# Changing a minibinder against a phage transglycosylase domain

The target is transglycosylase SLT domain 1 from an uncultured Caudovirales phage.

Target sequence: MKRLLALLLGCASVEAKSIVTEDLLDLVAIIESNYNYDAVGDKGKAIGAWQMHEASWRESCQYLDRNNYACVFSWEEVSDNHKKFAKDPNISRLISRTYLQILEKQMLNAKIKVTPIGLYMAYNMGFRGAYNKNFSHTYIWLDSKRRSILARANQILSR

Starting binder sequence: DEEFEKAAEKFKKLMKEAFEELKEAKKNAKTEKGKKLYELIKEELENLEDEFEYQYGVAKSLYGLKFEKKAYSIMEYAASEMIEAIKIYKKIL

The predicted pose of the binder on its target:
Amino acid sequence: MKRLLALLLGCASVEAKSIVTEDLLDLVAIIESNYNYDAVGDKGKAIGAWQMHEASWRESCQYLDRNNYACVFSWEEVSDNHKKFAKDPNISRLISRTYLQILEKQMLNAKIKVTPIGLYMAYNMGFRGAYNKNFSHTYIWLDSKRRSILARANQILSR
Amino acid sequence: DEEFEKAAEKFKKLMKEAFEELKEAKKNAKTEKGKKLYELIKEELENLEDEFEYQYGVAKSLYGLKFEKKAYSIMEYAASEMIEAIKIYKKIL
């Protein structure tokens, strides 16, 4: 509690407000699966409403363990059981939010403007993948299928 | 299960009281400093409410998935820490 409160007070005095909102999370679930908690994609590798892959899932759980400000709960079991937990509405929402927060922090540390479509590109293809495309959903070397997916995503995120 | 709902009701009651105190503090916020303090506390209380809903939802999911000890650990810690934070915000108001 004291550490959580000190961090919140310190952050509120200096830092810009995060764009990882409940509305953004809802839009990403719509983009990824039309909000289907039981969705399975990418040949069984992407699971749940937010279509998380195991690598991103584990990275997010490890982040929670490192930055679990006031919680004594270990995320190791959730990390090790991606397919079991990624369909759960509450756990998958928290883990997906965590991944978006990690990506937002990476963009800020790289001095890249955090926009909804840029953050979604990082979510869709990983931070390095989006970085190599300058976080541009109209990047000239994107193939036509990827360009169509990102154009739809941008339309949803711009509502 | 019943214990989760009791903890949630206790937290919601304290949040309601804190928002009512915030409403009274708004009426007295005549200075620029007072208005900034009002906005800061309002944002912190809203963030705390959102975070509790996340922890409550995760705990309920873990309980239903037979990770009951972990579910109770989350609720006990979250409720204790978040209640302490509310008391601090109310004292600042």
């Amino acid at each position: 509690m004291k550490r959580l409160l000190a961090l919140l007070l310190g952050c509120a005095s200096v830092e810009a407000k995060s764009i990882v909102t409940e509305d953004l999370l809802d839009l990403v679930a719509i983009i990824e699966s039309n909000y289907n908690y039981d969705a399975v994609g990418d040949k069984g590798k992407a699971i749940g409403a937010w279509q998380m892959h195991e690598a991103s899932w584990r990275e997010s759980c490890q982040y929670l363990d490192r930055n679990n400000y006031a919680c004594v709960f270990s995320w190791e079991e959730v990390s090790d059981n991606h397919k079991k937990f990624a369909k759960d509405p509450n756990i998958s929402r928290l883990i997906s939010r965590t991944y978006l927060q990690i990506l937002e922090k990476q963009m800020l540390n790289a001095k890249i403007k955090v926009t909804p479509i840029g953050l979604y590109m990082a979510y869709n293809m990983g931070f390095r993948g989006a970085y190599n495309k300058n976080f541009s959903h109209t990047y000239i070397w994107l193939d036509s299928k990827r360009r169509s997916i990102l154009a739809r995503a941008n339309q949803i995120l711009s509502r | 299960d019943e214990e989760f709902e009791k903890a949630a009701e206790k937290f919601k009651k304290l949040m309601k009281e804190a928002f009512e105190e915030l409403k009274e503090a708004k009426k007295n916020a005549k200075t620029e400093k007072g208005k900034k303090l009002y906005e800061l506390i309002k944002e912190e209380l809203e963030n705390l409410e959102d975070e509790f809903e996340y922890q409550y939802g995760v705990a309920k999911s873990l309980y239903g998935l037979k990770f009951e000890k972990k579910a109770y650990s989350i609720m006990e810690y979250a409720a204790s820490e978040m209640i302490e934070a509310i008391k601090i915000y109310k004292k600042i108001l």

Every structure and binding verdict here comes from computation rather than experiment.

## Trial 1: glutamate 51 to lysine, leucine 62 to asparagine, leucine 65 to phenylalanine

Problem: In the starting binder, our baseline, Glu51 forms a salt bridge with target Arg97. Leu62 and Leu65 touch target Phe85, and Leu62 also meets target Ile91. Identify the predicted impact on binding strength.

Solution: Predicted strength falls sharply, with no reliable placement of the binder. Lysine may repel Arg97, and polar asparagine probably suits the oily patch poorly.

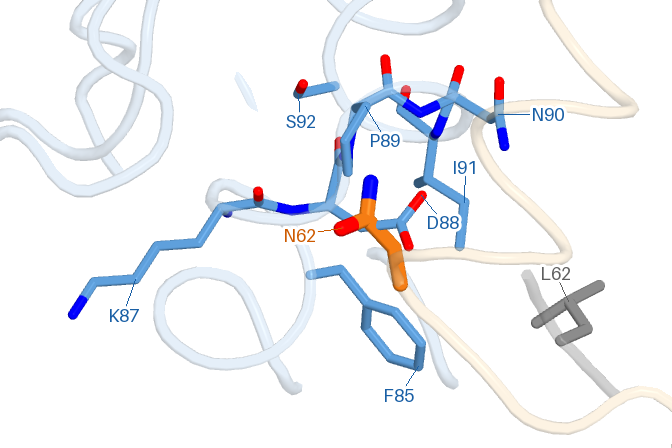
Leucine 62 to asparagine near target Phe85 and Ile91, overlaid on the baseline pose, with the old side chain gray, the new orange and target residues blue. Here and below, any dashes link polar atoms that lie close in one sampled model; only those that persist from model to model count as bonds in the text.

## Trial 2: valine 58 to threonine, serine 61 to threonine, isoleucine 74 to valine

Problem: Binder Val58 touches target Trp75, Ile91 and Leu94; Ser61 hydrogen-bonds to target Asp88 and Asn90; Ile74 meets target Phe73. Do these changes affect binding at all?

Solution: Yes, modelled binding weakens greatly and the pose becomes uncertain. A hydroxyl among hydrocarbons at 58, crowding at 61 or lost bulk at 74 could each contribute.

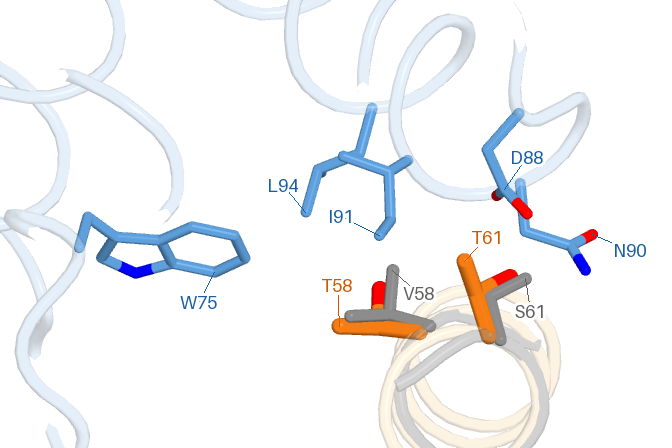
Valine 58 to threonine and serine 61 to threonine, overlaid near target Trp75, Asp88, Asn90 and Ile91.

## Trial 3: tyrosine 54 to tryptophan, serine 61 to histidine, alanine 85 to glutamine

Problem: Binder Tyr54 hydrogen-bonds to target Glu22 and lies against Arg93, Leu94 and Arg97. Ser61 bonds to target Asp88 and Asn90, while Ala85 has no lasting contact. Is this variant worse than the baseline?

Solution: Yes, it is predicted to be far worse, without a dependable pose. The larger rings may not fit where tyrosine and serine make their hydrogen bonds.

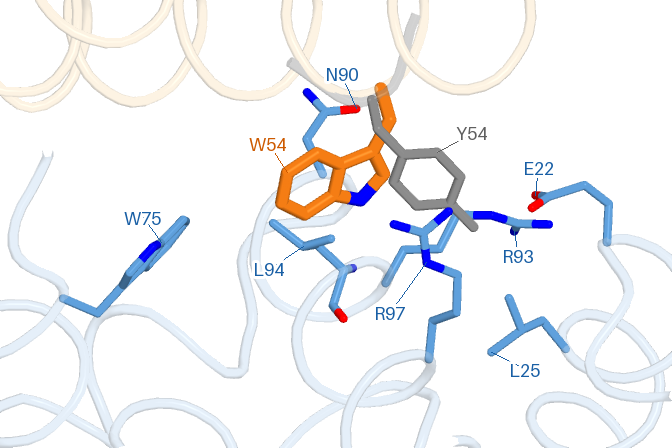
Tyrosine 54 to tryptophan, overlaid near target Glu22, Arg93, Leu94 and Arg97.

## Trial 4: lysine 70 to valine, isoleucine 88 to valine, tyrosine 89 to leucine

Problem: Binder Lys70 forms a salt bridge with target Glu77, Ile88 touches target Met1, and Tyr89 grazes target Leu8. Is the binder improved?

Solution: It appears not; predicted binding worsens greatly and no clear complex emerges. Valine cannot form the salt bridge, a plausible cause, though the changes are not tested separately.

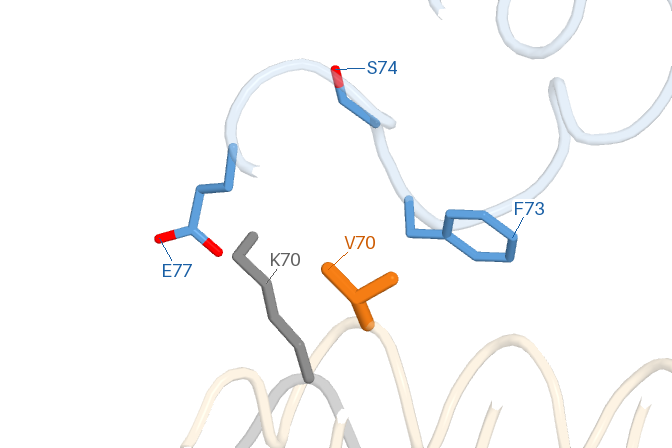
Lysine 70 to valine near target Phe73, Ser74 and Glu77.

## Trial 5: glutamate 44 to asparagine, tyrosine 54 to arginine, tyrosine 77 to methionine

Problem: Binder Glu44 brushes target Leu8 and Ala12, Tyr54 spans target Glu22 and Arg97, and Tyr77 touches target Ala70 and Cys71. What are these changes likely to do to binding?

Solution: They are predicted to diminish it. Asn44 meets Leu8, and Met77 keeps only Ala70. Arg54 loses tyrosine's contacts and sits near Arg97, where like charges probably repel. Binder Glu51 also loses its salt bridge.

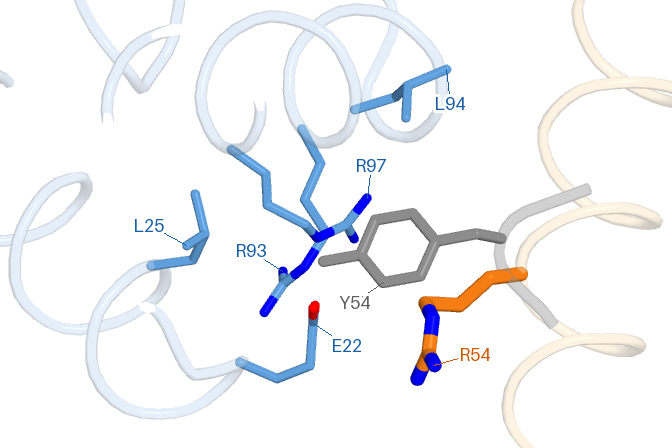
Tyrosine 54 to arginine near target Glu22, Arg93 and Arg97.

## Trial 6: leucine 62 to phenylalanine, alanine 85 to leucine

Problem: Binder Leu62 rests against target Phe85 and Ile91, while Ala85 makes no consistent contact. How would you characterise the impact on the bound state?

Solution: The modelled bound state is strongly destabilised, and its geometry is unclear. Position 62 may need leucine's shape as well as its oiliness, or Leu85 may disturb the binder's own fold.

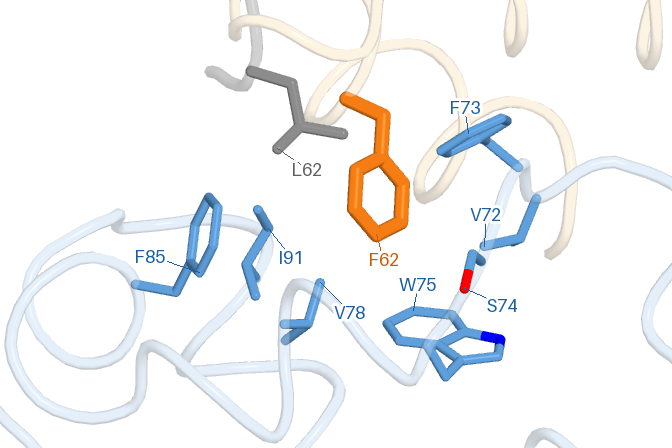
Leucine 62 to phenylalanine near target Phe73, Trp75, Phe85 and Ile91.

## Trial 7: tyrosine 54 to glutamate, tyrosine 77 to lysine

Problem: Binder Tyr54 touches target Glu22, Arg93, Leu94 and Arg97, and Tyr77 touches target Ala70 and Cys71. Identify the predicted impact on binding strength.

Solution: Predicted strength decreases. Lys77 keeps both neighbours and Glu54 bridges to Arg97, but binder Glu51 loses that same partner, and binder Val58 leaves target Trp75 and Ile91. A relocated salt bridge seemingly cannot replace the ring's broad contact.

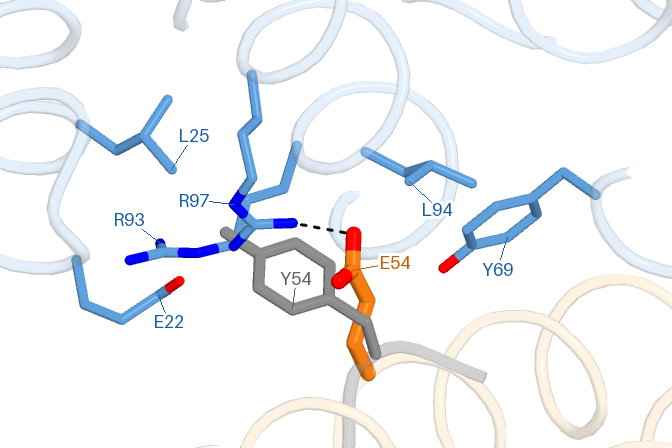
Tyrosine 54 to glutamate near target Glu22, Arg93 and Arg97.

## Trial 8: leucine 40 to valine, tyrosine 77 to phenylalanine, glutamate 84 to tryptophan

Problem: Binder Leu40 and Glu84 have no regular target partners, while Tyr77 touches target Ala70 and Cys71. Do these changes affect binding at all?

Solution: Not really; the prediction is about neutral, so the baseline stays. Val40 meets target Leu7, Trp84 meets Leu4, and Phe77 moves to Tyr69, Val72 and Phe73. The hydroxyl at 77 may be dispensable, and the added contacts bring no net gain.

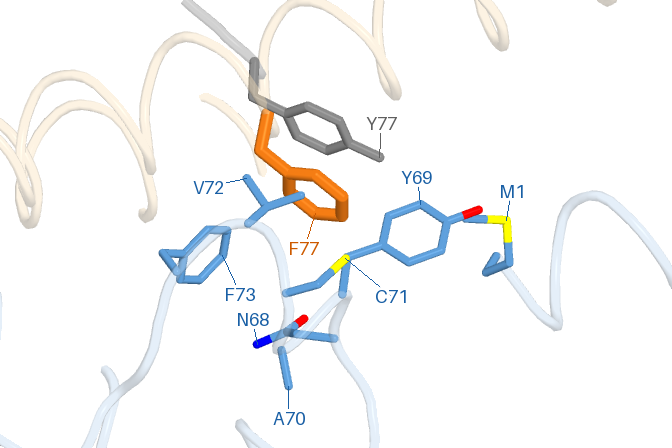
Tyrosine 77 to phenylalanine near target Tyr69, Ala70, Val72 and Phe73.

## Trial 9: glutamate 51 to aspartate, phenylalanine 67 to leucine

Problem: Binder Glu51 pairs with target Arg97, and Phe67, in a loop, touches target Glu77 and Phe85. Is this variant worse than the baseline?

Solution: Yes, far worse by prediction, with no trustworthy pose. Both replacements keep their chemical character but are shorter, so they may not reach their partners.

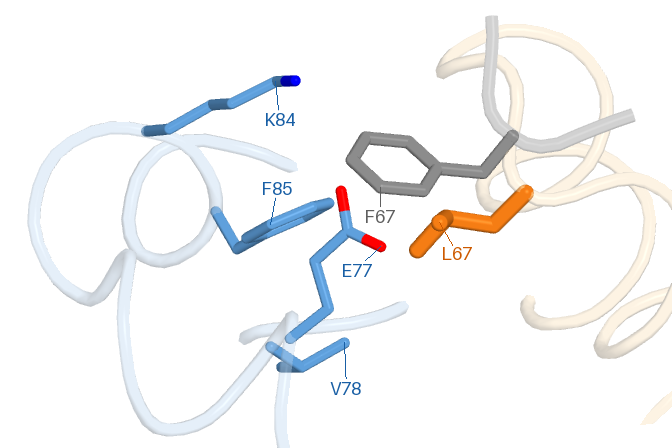
Phenylalanine 67 to leucine near target Glu77 and Phe85.

## Trial 10: tyrosine 54 to phenylalanine, serine 61 to valine

Problem: Binder Tyr54 hydrogen-bonds to target Glu22, and Ser61 to target Asp88 and Asn90. Is the binder improved?

Solution: It appears not; computed binding worsens greatly and the placement is doubtful. Both changes remove a hydroxyl, suggesting that at least one of these polar anchors matters.

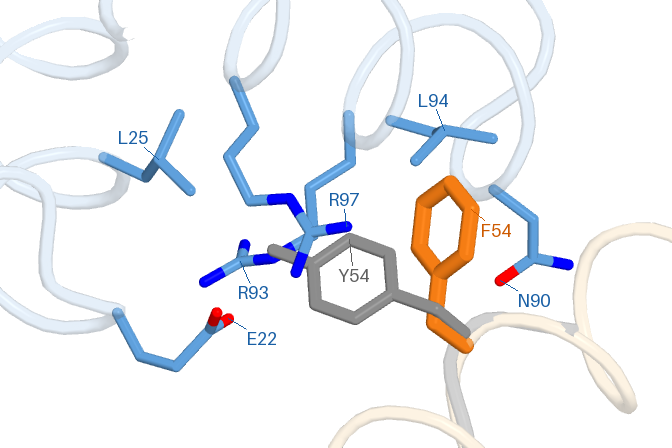
Tyrosine 54 to phenylalanine, overlaid near target Glu22, Arg93 and Arg97.

## Trial 11: glutamate 43 to glutamine, tyrosine 54 to glutamate

Problem: Binder Glu43 only skims target Lys17, while Tyr54 engages target Glu22, Arg93, Leu94 and Arg97. What are these changes likely to do to binding?

Solution: They are expected to diminish it greatly, leaving the pose unresolved. Losing the ring probably hurts again, though no contacts are available to explain the steeper drop than in trial 7.

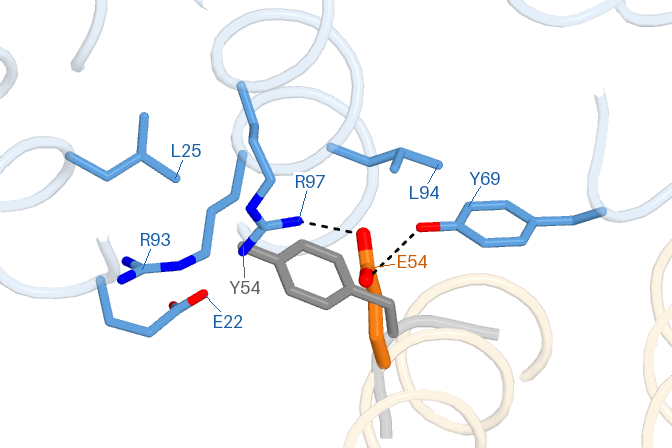
Tyrosine 54 to glutamate near target Glu22, Leu94 and Arg97.

## Trial 12: glycine 57 to threonine, leucine 65 to valine

Problem: The backbone of binder Gly57 hydrogen-bonds to target Asn90, and Leu65 touches target Phe85. How would you characterise the impact on the bound state?

Solution: The predicted bound state is greatly destabilised, with no settled arrangement. Both new residues branch close to the backbone, which helices tend to disfavour, and valine may fall short of Phe85.

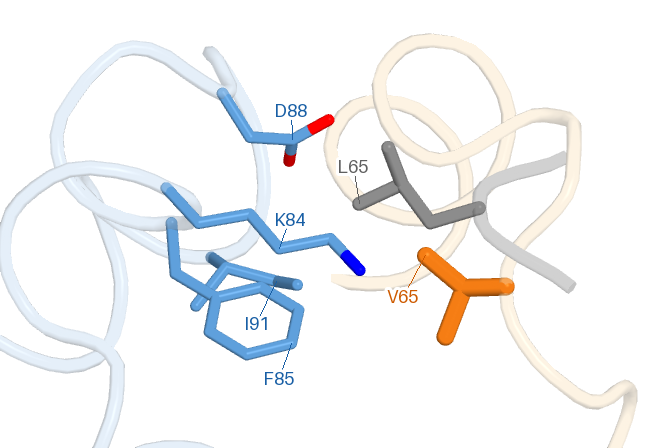
Leucine 65 to valine, overlaid near target Lys84, Phe85 and Ile91.

## Trial 13: leucine 62 to valine, tyrosine 77 to tryptophan

Problem: Binder Leu62 meets target Phe85 and Ile91, and Tyr77 meets target Ala70 and Cys71. Identify the predicted impact on binding strength.

Solution: Predicted strength drops steeply, and no convincing complex forms. Polar, larger and smaller replacements for Leu62 have now all accompanied large losses, hinting at a close fit, though tryptophan could also crowd its site.

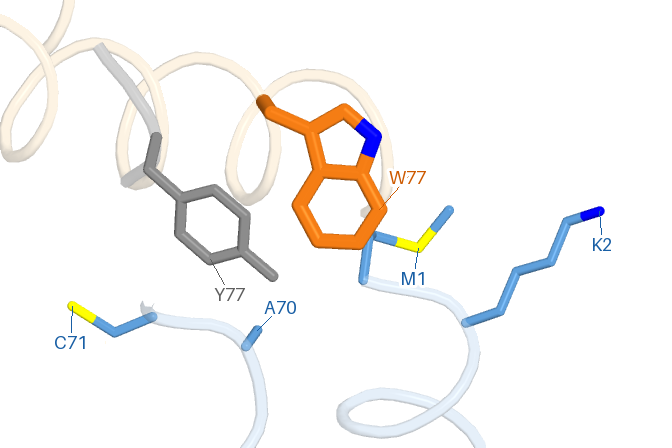
Tyrosine 77 to tryptophan, overlaid near target Ala70 and Cys71.

## Trial 14: glycine 57 to leucine, phenylalanine 67 to methionine

Problem: Binder Gly57 bonds through its backbone to target Asn90, and Phe67 touches target Glu77 and Phe85. Do these changes affect binding at all?

Solution: Yes, predicted binding strengthens, and this becomes the baseline. Leu57 keeps the backbone bond and adds side-chain contact with Asn90, while Met67 retains both partners. The pose shifts: binder Leu62 leaves Phe85, and binder Lys36, Leu37 and Leu40 gain contacts around target Arg3 and Leu7. Leucine favours helices more than glycine or threonine does, and flexible methionine may reach where leucine at 67 could not. Neither change can take sole credit.

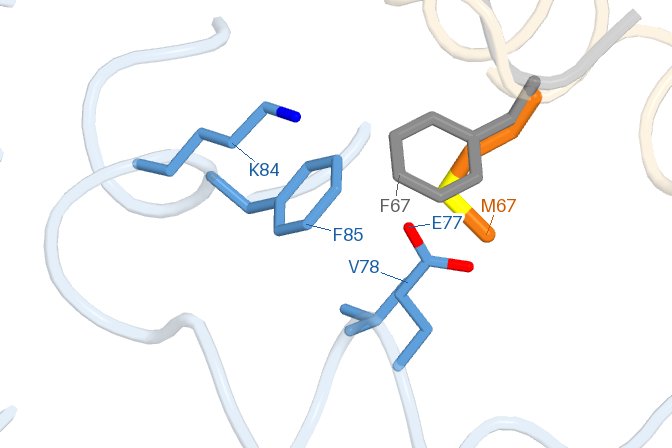
Phenylalanine 67 to methionine near target Glu77 and Phe85.

## Trial 15: leucine 40 to valine, aspartate 50 to threonine, glutamine 55 to histidine

Problem: Binder Leu40 now touches target Arg3, Leu4 and Leu7. Asp50 has no stable partner, and Gln55 meets target Tyr69 and Ala70. Is this variant worse than the baseline?

Solution: No, it is predicted to be better and becomes the baseline. Val40 loses its contacts, His55 keeps both neighbours, and Thr50 meets target Glu22. Binder Leu62 gains target Phe73, and binder Lys70 recovers its salt bridge with target Glu77. Removing a negative charge near Glu22 plausibly helps, though that change is not isolated.

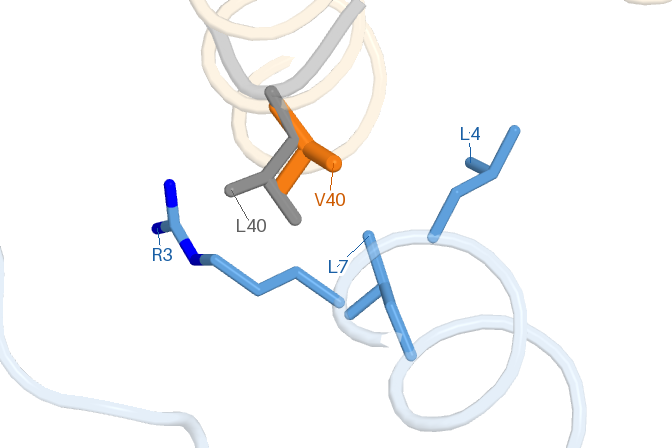
Leucine 40 to valine near target Arg3, Leu4 and Leu7.

## Trial 16: valine 40 to leucine, valine 58 to alanine, tyrosine 77 to lysine

Problem: Binder Val40 has no persistent contact, Val58 touches target Asn90, Ile91 and Leu94, and Tyr77 touches target Ala70 and Cys71. Is the binder improved?

Solution: It appears not; modelled binding worsens greatly. The pose shifts, and Leu40 reaches target Cys11, but Ala58 keeps only Leu94 and Lys77 loses its partners. Binder Thr50, Glu51 and Met67 also shed contacts. Losing valine's bulk and tyrosine's ring probably loosens the interface.

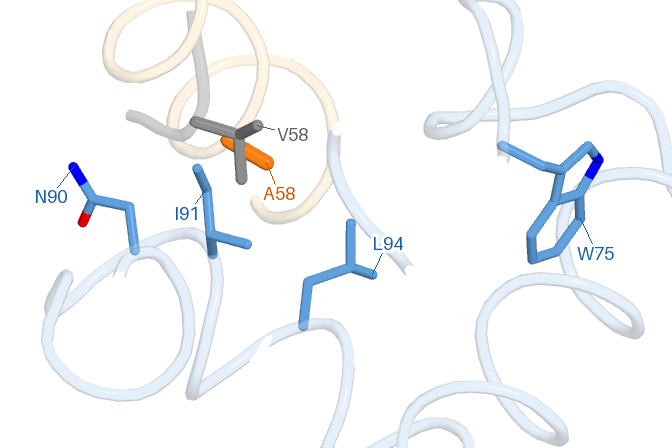
Valine 58 to alanine near target Asn90, Ile91 and Leu94.

## Trial 17: tyrosine 54 to leucine, valine 58 to alanine, isoleucine 74 to valine

Problem: Binder Tyr54 now hydrogen-bonds to target Glu22 and Arg93. Val58 touches target Asn90, Ile91 and Leu94, and Ile74 meets target Ala70 and Phe73. What are these changes likely to do to binding?

Solution: They are predicted to diminish it. Leu54 touches target Arg93, Leu94 and Arg97 but loses both hydrogen bonds. Ala58 loses Asn90, Val74 trades Ala70 for target Trp75, and binder His55 loses its partners. New salt bridges to target Arg3 and Lys17 apparently cannot compensate for these losses.

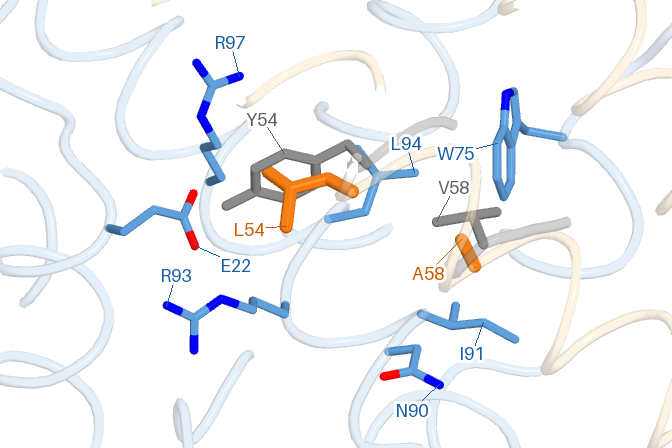
Tyrosine 54 to leucine and valine 58 to alanine near target Glu22, Ile91, Arg93 and Leu94.

## What this target wants from a binder

The best design comes from trial 15 and carries leucine 40 to valine, aspartate 50 to threonine, glutamine 55 to histidine, glycine 57 to leucine and phenylalanine 67 to methionine. It is predicted to bind far better than the start, with a confidently modelled interface.

Final binder sequence: DEEFEKAAEKFKKLMKEAFEELKEAKKNAKTEKGKKLYEVIKEELENLETEFEYHYLVAKSLYGLKMEKKAYSIMEYAASEMIEAIKIYKKIL

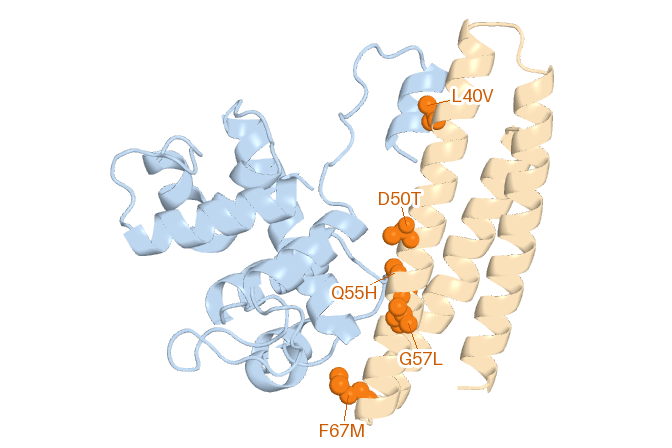
The final complex, target pale blue and binder pale orange, with side chains that differ from the start as orange spheres.

Because changes always come in groups, each position's preference is an inference. On the binder's second helix, the predictions favour Tyr54, whose ring and hydroxyl together engage target Glu22, Arg93, Leu94 and Arg97. They also favour a long acid at 51 for target Arg97 and a small serine at 61 for target Asp88 and Asn90. Hydrophobic Val58, Leu62 and Leu65 cover target Phe73, Phe85, Ile91 and Leu94, while neutral Thr50, His55 and helix-friendly Leu57 accompany the gains.

Beyond that helix, the predictions favour Met67 against target Phe85, positive Lys70 for target Glu77, Ile74 against target Phe73, and tyrosine or perhaps phenylalanine at 77, near target Ala70. They disfavour positive charge beside target Arg97, replacing binder Tyr54 or Ser61, resizing the central hydrophobic side chains, and trading central contacts for peripheral ones.